# Minibinder mutations against a Glaesserella parasuis recombinase

The target was a tyrosine-type recombinase/integrase from Glaesserella parasuis.

Target sequence: MSFPEYKTLCDYLKEHNLRYYFIVRFLGSTGARISELVKFTIQDLEKGYAECHSKGKFRRINIPQSLINESREFFQNHKKELFLNRYGAPISARGIAHNLKIYAEKYGIRKNVVHPHNFRHFFAIQFLKKNNNIALLADLLGHSNVNMTALYLRLSHSGQREAINNSVNW

Starting binder sequence: DDDDEKSDKLEFEMFKSYDKISKKTGLSQEEIFGALYIKGLKPGMSLAEIVKIFKKLDKLSKKDLKKLAKKGKKFMKENPKKFQ

Structure prediction before any mutation:
């Protein structure tokens, strides 16, 4: 996914479907897998991160402060899950994947461009353009098993949050 | 699931290749992206396509990588929107 494709999708959704606008904004700005995103809560938004357990591994997904600020009004009346379907129940990962293809087709964007992990890959590529700490990116994507060179220091949680807030400007 | 595993493998391959080039050359991420550009990086490429370009860079000497990085960094500075 190119930045112009991402921007086109965001601009359309902001005008026509604010819920899917924020789904796309979160996918492209956090590196979350779609299966992780659907579990985000209002408490996660308030503290600025979500904690996820996958295959016995613990992962923290940071939410950029600018995205927290932009989305606060939209989520103000949510009690638990951030992303709900039209029935007020937590939205499913399959439902998101299906609807993203519909919106892409409506905008003349090929359906395979909006495959959910392409947003995560978009995040990774954009982050690397802005931040030289590849070990941080590996941690943000849940690849703590990757051996990086000694040139990169692991950051504290507050250090990671600061780096995200300074680097994610899209 | 299978899509997540495929995605994780591609991400791991990217990080491994990046680390290898960085260790070999001492280049910054901007310089490595410059080298990727000269070897065919384009906006909207899939991660699989980008990993193939990384593997092309892995075959090059430290000297050749530095030449590509310098050339690509200059072009990126002159044409920033072409890399979005």
């Amino acid at each position: 996914m190119s930045f112009p494709e991402y921007k086109t999708l965001c601009d359309y959704l902001k005008e026509h479907n604010l819920r899917y606008y924020f789904i796309v904004r979160f996918l492209g700005s956090t590196g979350a897998r779609i299966s992780e995103l659907v579990k985000f809560t209002i408490q996660d938004l308030e503290k600025g991160y979500a904690e996820c357990h996958s295959k016995g591994k613990f992962r923290r997904i940071n939410i950029p402060q600018s995205l927290i600020n932009e989305s606060r009004e939209f989520f103000q009346n949510h009690k638990k899950e951030l992303f709900l379907n039209r029935y007020g129940a937590p939205i499913s990962a399959r439902g998101i994947a299906h609807n993203l293809k519909i919106y892409a087709e409506k905008y003349g964007i090929r359906k395979n461009v909006v495959h959910p992990h392409n947003f995560r890959h978009f995040f990774a590529i954009q982050f690397l353009k802005k931040n030289n700490n590849i070990a941080l990116l590996a941690d943000l994507l849940g690849h703590s098993n990757v051996n990086m060179t000694a040139l990169y220091l692991r950051l504290s949680h507050s250090g990671q949050r600061e780096a995200i807030n300074n680097s994610v400007n899209w | 699931d299978d899509d997540d595993e495929k995605s994780d493998k591609l991400e791991f391959e990217m990080f491994k290749s990046y680390d290898k080039i960085s260790k070999k050359t001492g280049l910054s991420q901007e310089e490595i992206f410059g080298a990727l550009y000269i070897k065919g990086l384009k906006p909207g490429m899939s991660l699989a396509e980008i990993v193939k370009i990384f593997k092309k860079l892995d075959k090059l000497s430290k000297k050749d990588l530095k030449k590509l990085a310098k050339k690509g960094k200059k072009f990126m500075k002159e044409n920033p929107k072409k890399f979005q």

All structures and outcomes here came from computer prediction, and none was measured.

## Y18R, F33Y and F83L

Variant Y18R/F33Y/F83L, modelled against the target, showed a large loss in affinity relative to its parent, the starting design. Binder Tyr18 had rested on target Ile134, binder Phe33 on target Leu128 and Lys129, and binder Phe83's backbone had hydrogen-bonded to that lysine. The candidate had no reliable pose, and no single mutation could be blamed.

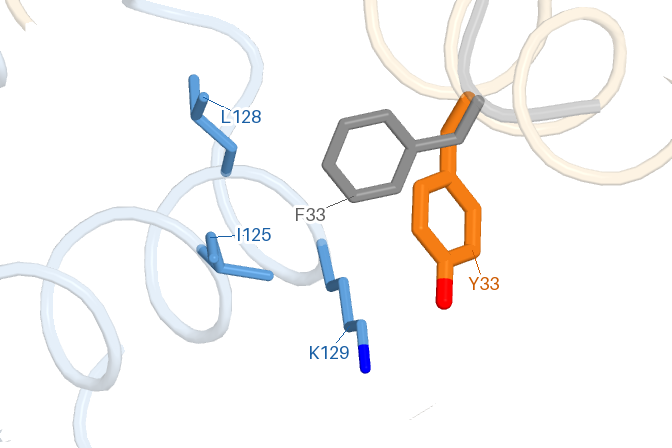
F33Y on the parent's pose, with the old side chain gray, the new one orange, and target Ile125, Leu128 and Lys129 blue. The close-ups each come from a single predicted structure, whose polar contacts are dashed; the description keeps to bonds found in a majority of the models.

## D4Y, S7H and F15P

As I read the prediction, D4Y/S7H/F15P was a major loss for binding. In binder helix 1, Asp4 had grazed target Arg33, Ser7 had hydrogen-bonded to target His121, and Phe15 had filled a hydrophobic target patch around Ile134, Leu137, Ala138 and Leu141. Proline plausibly emptied that patch and disrupted the helix, though the grouped mutations and uncertain pose left this unproven.

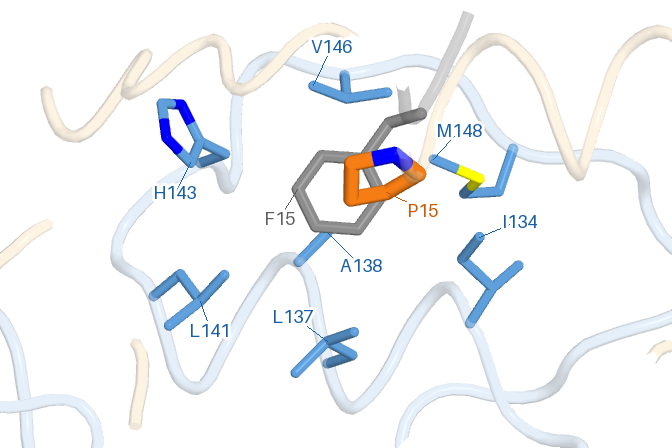
F15P on the parent's pose, near target Ile134, Leu137, Ala138 and Leu141.

## D3Y

When D3Y went into the binder, predicted affinity fell sharply. Binder Asp3, early in helix 1, had only brushed target His117, and the new pose was unreliable, so contacts did not explain the loss. Aspartate often stabilizes the start of a helix, which may have mattered.

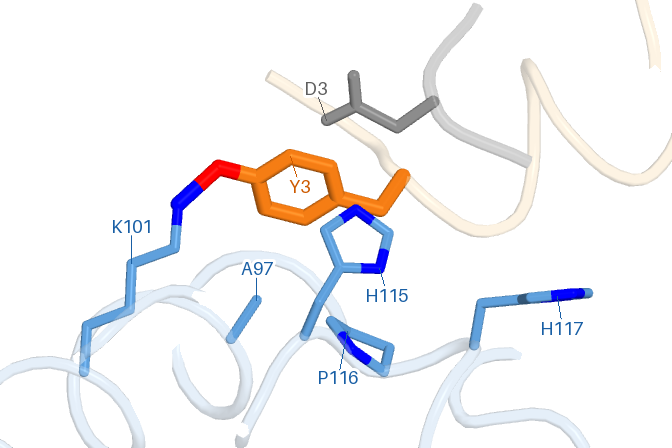
D3Y with target His115, Pro116 and His117.

## F12Y, F15K and K23R

Placed in the parent, F12Y, F15K and K23R shifted predicted binding very unfavorably. Binder Phe12 and Lys23 had lain against target Val146 and Thr149, respectively, flanking binder Phe15. No dependable pose emerged. The likeliest cause was F15K, which would put a charge in the hydrophobic patch, but it was not tested alone.

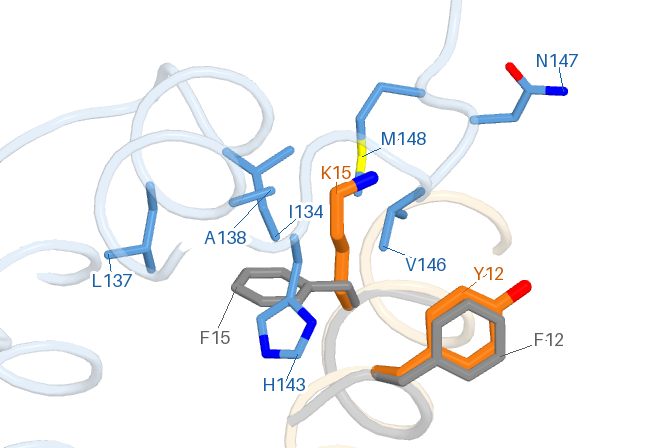
F15K and F12Y on the parent's pose, near target Ile134, Leu137, Val146 and Met148.

## F12K and F33L

Variant F12K/F33L showed a large loss in computed affinity and could not be placed reliably. In binder helix 1, lysine replaced the ring covering target Val146, while in helix 2, leucine offered less surface for target Leu128 and Lys129. Either could have weakened nonpolar packing.

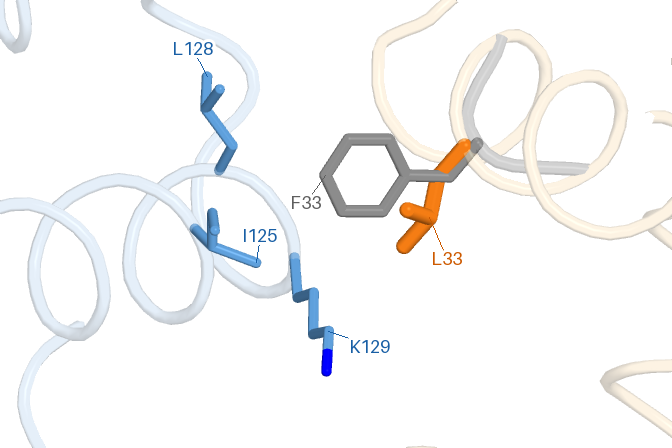
F33L on the parent's pose, beside target Ile125, Leu128 and Lys129.

## F75Y

The way I saw it, F75Y was a predicted gain for binding, and this candidate became the parent. Binder position 75, in helix 4, made no consistent target contact before or after. The added hydroxyl may have acted through the binder's own fold, but the interface offered no explanation.

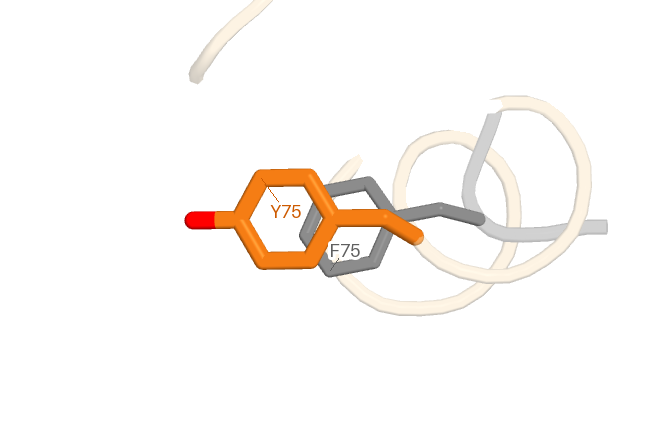
F75Y, with no target residue near enough to draw.

## F83Y

With F83Y in the binder, predicted affinity dropped steeply, and the pose became uncertain. Binder Phe83, in the terminal loop, had hydrogen-bonded to target Lys129 through its backbone. Tyrosine could make the same bond, so that contact did not account for the result.

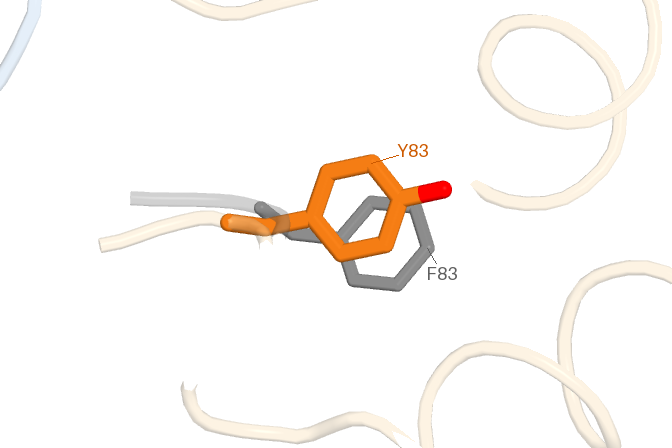
F83Y on the parent's pose, with no target residue near enough to draw.

## Y18R and L47F

Y18R and L47F, added to the parent, made modelled binding much worse, leaving no trustworthy pose. Binder Tyr18 had nestled against target Leu128 and Ile134 and hydrogen-bonded to target Asn132, while binder Leu47, in helix 3, met target His121. Arginine may have suited the nonpolar surface poorly, or phenylalanine may have crowded the histidine.

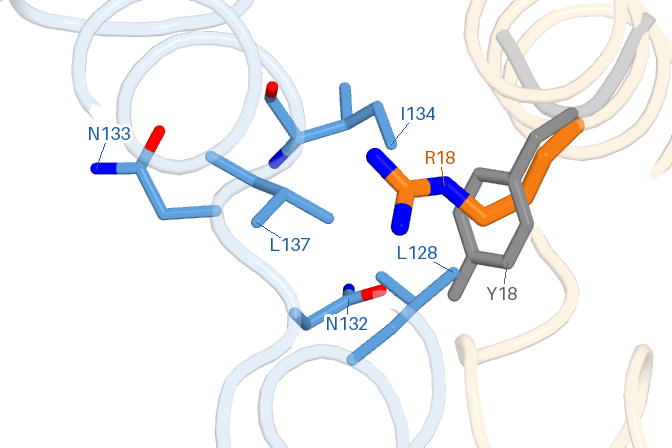
Y18R on the parent's pose, near target Leu128, Asn132 and Ile134.

## D8P and Y18R

Variant D8P/Y18R, assessed against the target, suffered a large predicted loss in affinity. Binder Asp8 had formed a salt bridge with target Arg33; proline removed that charge and risked distorting helix 1. No credible pose remained. Y18R again accompanied a loss, suggesting a cost without isolating one.

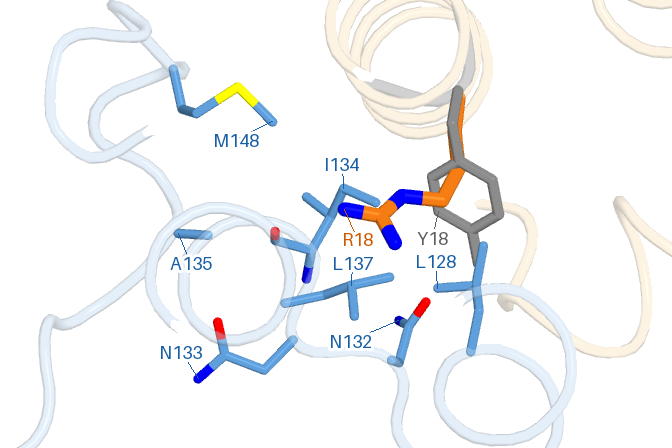
Y18R on the parent's pose, among target Leu128, Asn132, Ile134 and Met148.

## D19Y

By my reading, D19Y was a severe predicted loss for binding. Binder Asp19, in helix 1, had touched target Met148 and hydrogen-bonded to target Thr149. The candidate's placement was uncertain, but a bulky ring probably could not reproduce the short carboxylate's bonding geometry.

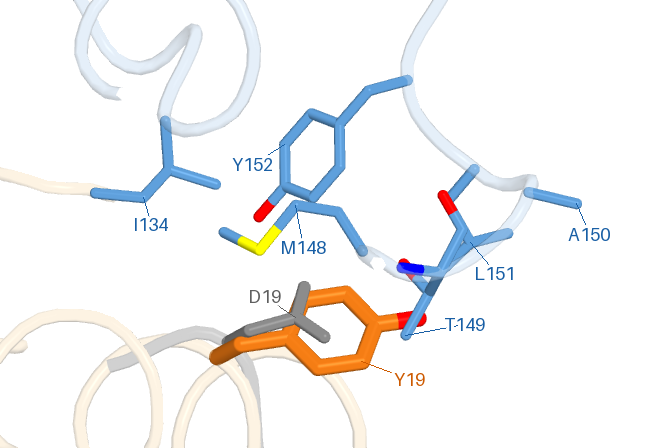
D19Y on the parent's pose, near target Met148, Thr149 and Tyr152.

## E5D, E11K and D19E

When E5D, E11K and D19E entered the binder, expected affinity fell heavily, with no convincing pose. Binder Glu5 had merely skimmed target Lys55, whereas binder Glu11 had paired with target Arg120 and hydrogen-bonded to target His121 and His143. Lysine might have repelled that arginine, although lengthening binder Asp19 could also have spoiled its bond to target Thr149.

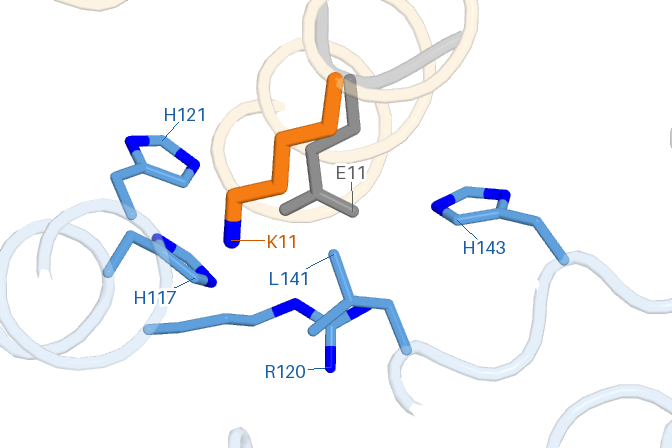
E11K on the parent's pose, with target Arg120, His121 and His143.

## D3S and S22K

Placed in the parent, D3S and S22K moved predicted binding far in the unfavorable direction. Binder Asp3 had only glancing contact with target His115 and His117, as did binder Ser22 with target Tyr152. These contacts and the unresolved pose explained little, though replacing binder Asp3 again coincided with a loss.

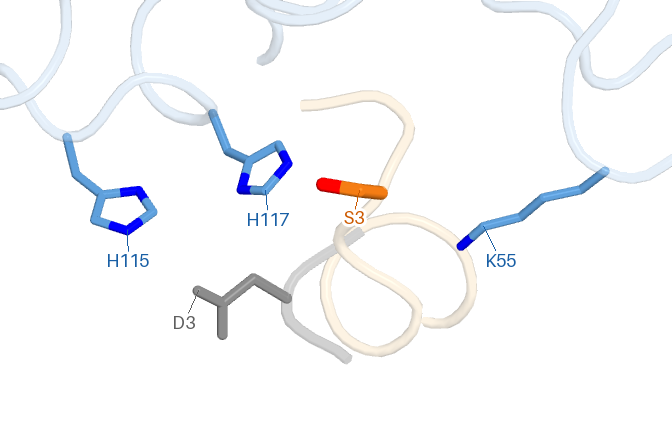
D3S on the parent's pose, near target Lys55, His115 and His117.

## D8R and P43G

Variant D8R/P43G showed a large loss in modelled affinity and lacked a dependable pose. Reversing binder Asp8's charge would have set arginine against its former partner, target Arg33. Binder Pro43 had scarcely reached target Ser2, but glycine could have loosened that binder loop, so repulsion was only one possible cause.

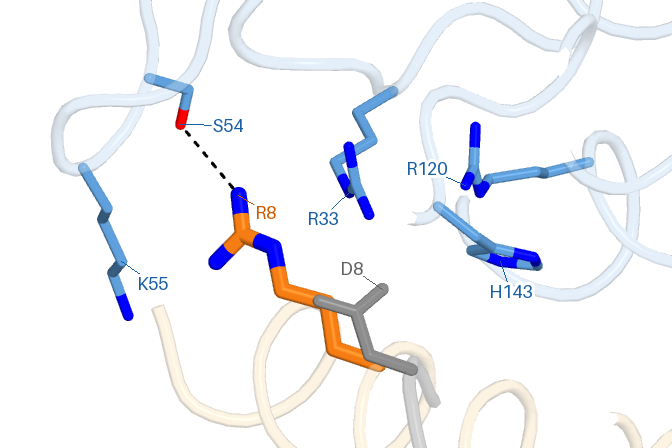
D8R with target Arg33, Lys55, Arg120 and His143.

## D1E and D8E

As I saw it, D1E/D8E was roughly a non-event for predicted binding, and the parent was retained. Binder position 1 lost its faint contact with target Lys55. In a different pose, binder Glu8 kept the salt bridge to target Arg33 and added one to Lys55, but left target His143. Keeping the negative charge probably made the mutation tolerable.

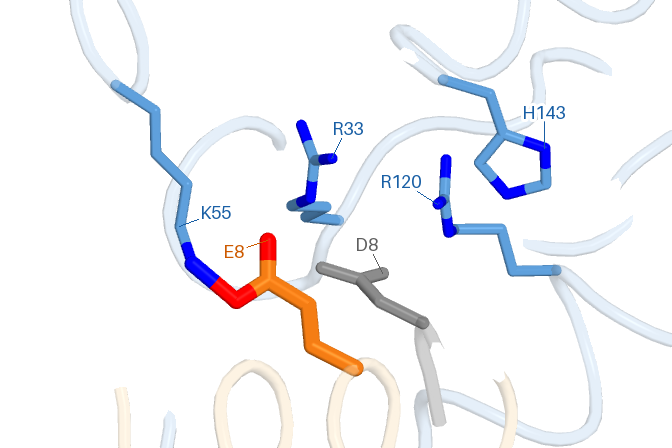
D8E with target Arg33, Lys55, Arg120 and His143.

## Y18F and L47Y

Once Y18F and L47Y were in the binder, predicted affinity fell sharply. Binder position 18 lost the hydroxyl available to target Asn132, and position 47 again received an aromatic ring beside target His121. A missing hydrogen bond and crowding were both plausible, with no reliable pose to separate them.

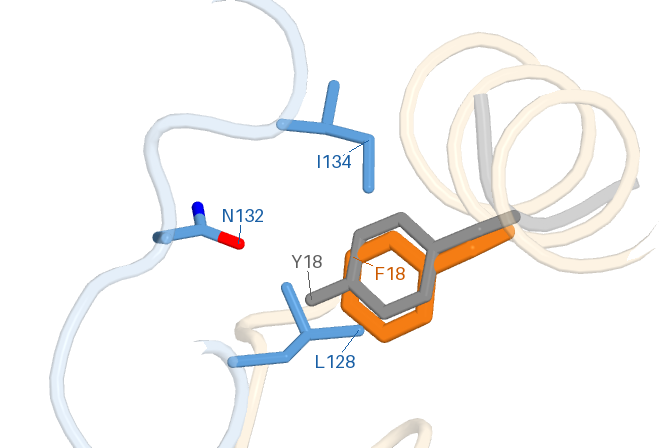
Y18F on the parent's pose, beside target Leu128, Asn132 and Ile134.

## E11L, F12V and L47V

E11L, F12V and L47V, placed in the parent, shifted predicted binding favorably, and all were carried forward. Binder Leu11 still lay against target His121 and His143, but gave up glutamate's hydrogen bonds and its salt bridge to target Arg120, which binder Asp8 took over. Binder Val12 reached target His143 as well as Val146, and binder Val47 stayed on target His121.

Elsewhere, binder Phe15 traded target His143 for Ala124, and binder Tyr18 lost its bond to target Asn132. Compact nonpolar side chains may have fitted the histidines better while avoiding a buried charge, but no mutation could be credited individually.

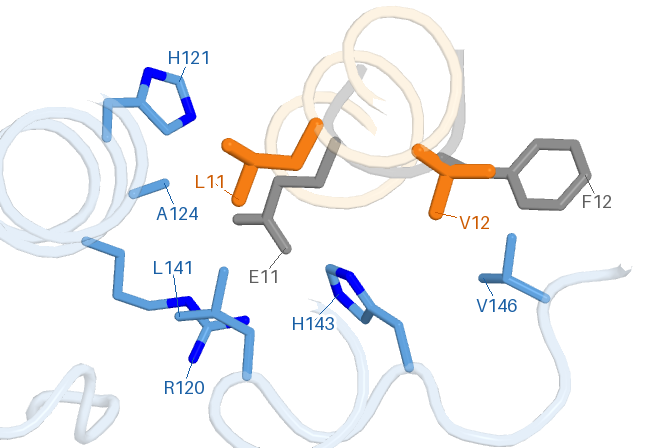
E11L and F12V with target Arg120, His121, His143 and Val146.

## D3T, F33Q and Q84L

Variant D3T/F33Q/Q84L showed a large loss in predicted affinity, and its pose shifted. In this parent, binder Asp3 had hydrogen-bonded to target His115 and His117; threonine held no lasting contact. Polar binder Gln33 only grazed target Leu128 and Asn132, losing the ring's packing. Binder Leu84 settled on target Lys129, abandoning glutamine's packing and backbone bond with target Phe3. Any of these losses could have contributed.

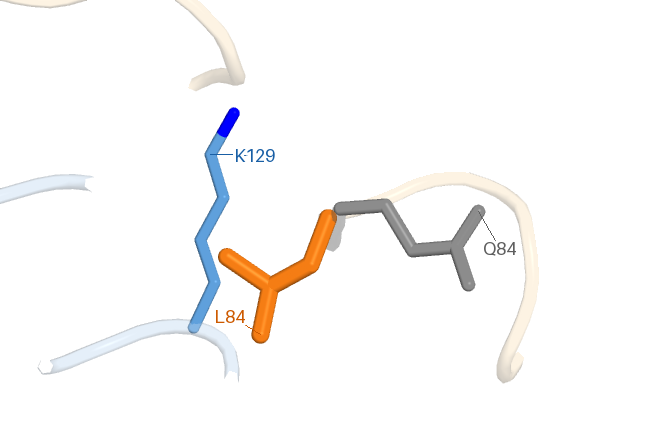
Q84L beside target Lys129, with the old binder laid onto the new pose.

## S22L and F54M

To my eye, S22L/F54M was a predicted gain for binding, and both mutations were kept. Binder Ser22 had lacked a steady partner, whereas leucine leaned on target Asn132. That asparagine also gained hydrogen bonds with binder Tyr18 and the backbone of binder Leu27. Binder position 54, in helix 3, had no persistent target contact either way. A closer fit around the asparagine seemed the simplest explanation, though methionine might have helped within the fold.

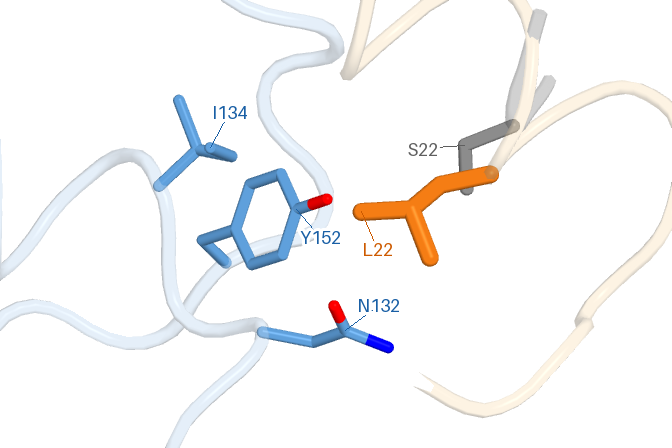
S22L with target Asn132, Ile134 and Tyr152.

## E11L, F12V, S22L, L47V, F54M and F75Y together

The best design carried these six mutations. Its interface was confidently modelled, and its predicted binding was far better than the starting design's.

Final sequence: DDDDEKSDKLLVEMFKSYDKILKKTGLSQEEIFGALYIKGLKPGMSVAEIVKIMKKLDKLSKKDLKKLAKKGKKYMKENPKKFQ

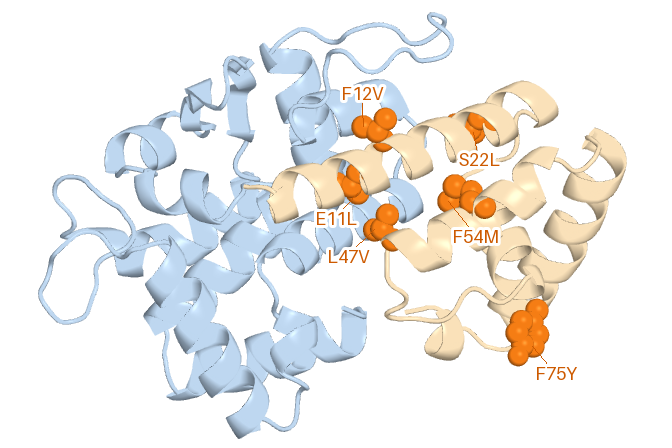
The final complex, with the target pale blue, the binder pale orange and the mutated side chains as orange spheres.

The predictions favored a largely hydrophobic face on binder helix 1. Binder Phe15 occupied the target patch of Ala124, Ile134, Leu137, Ala138, Leu141 and Met148, while the aliphatic binder residues Leu11, Val12 and, from helix 3, Val47 covered target His121, His143 and Val146. Binder Tyr18 and Leu22 met target Asn132, and binder Phe33 supplied a ring for target Leu128 and Lys129. Around this core, the favored designs kept an acid at binder position 8 for target Arg33 and Arg120, and short hydrogen-bonding side chains at binder positions 3, 7 and 19. Binder Tyr75 helped without a steady contact.

The predictions argued directly against tyrosine at binder positions 3, 19 and 83. Less certainly, because these mutations came in groups, they disfavored proline in helix 1, positive charge at binder positions 8, 11, 12, 15, 18 and 22, aromatic bulk at 47, and replacing binder Phe33.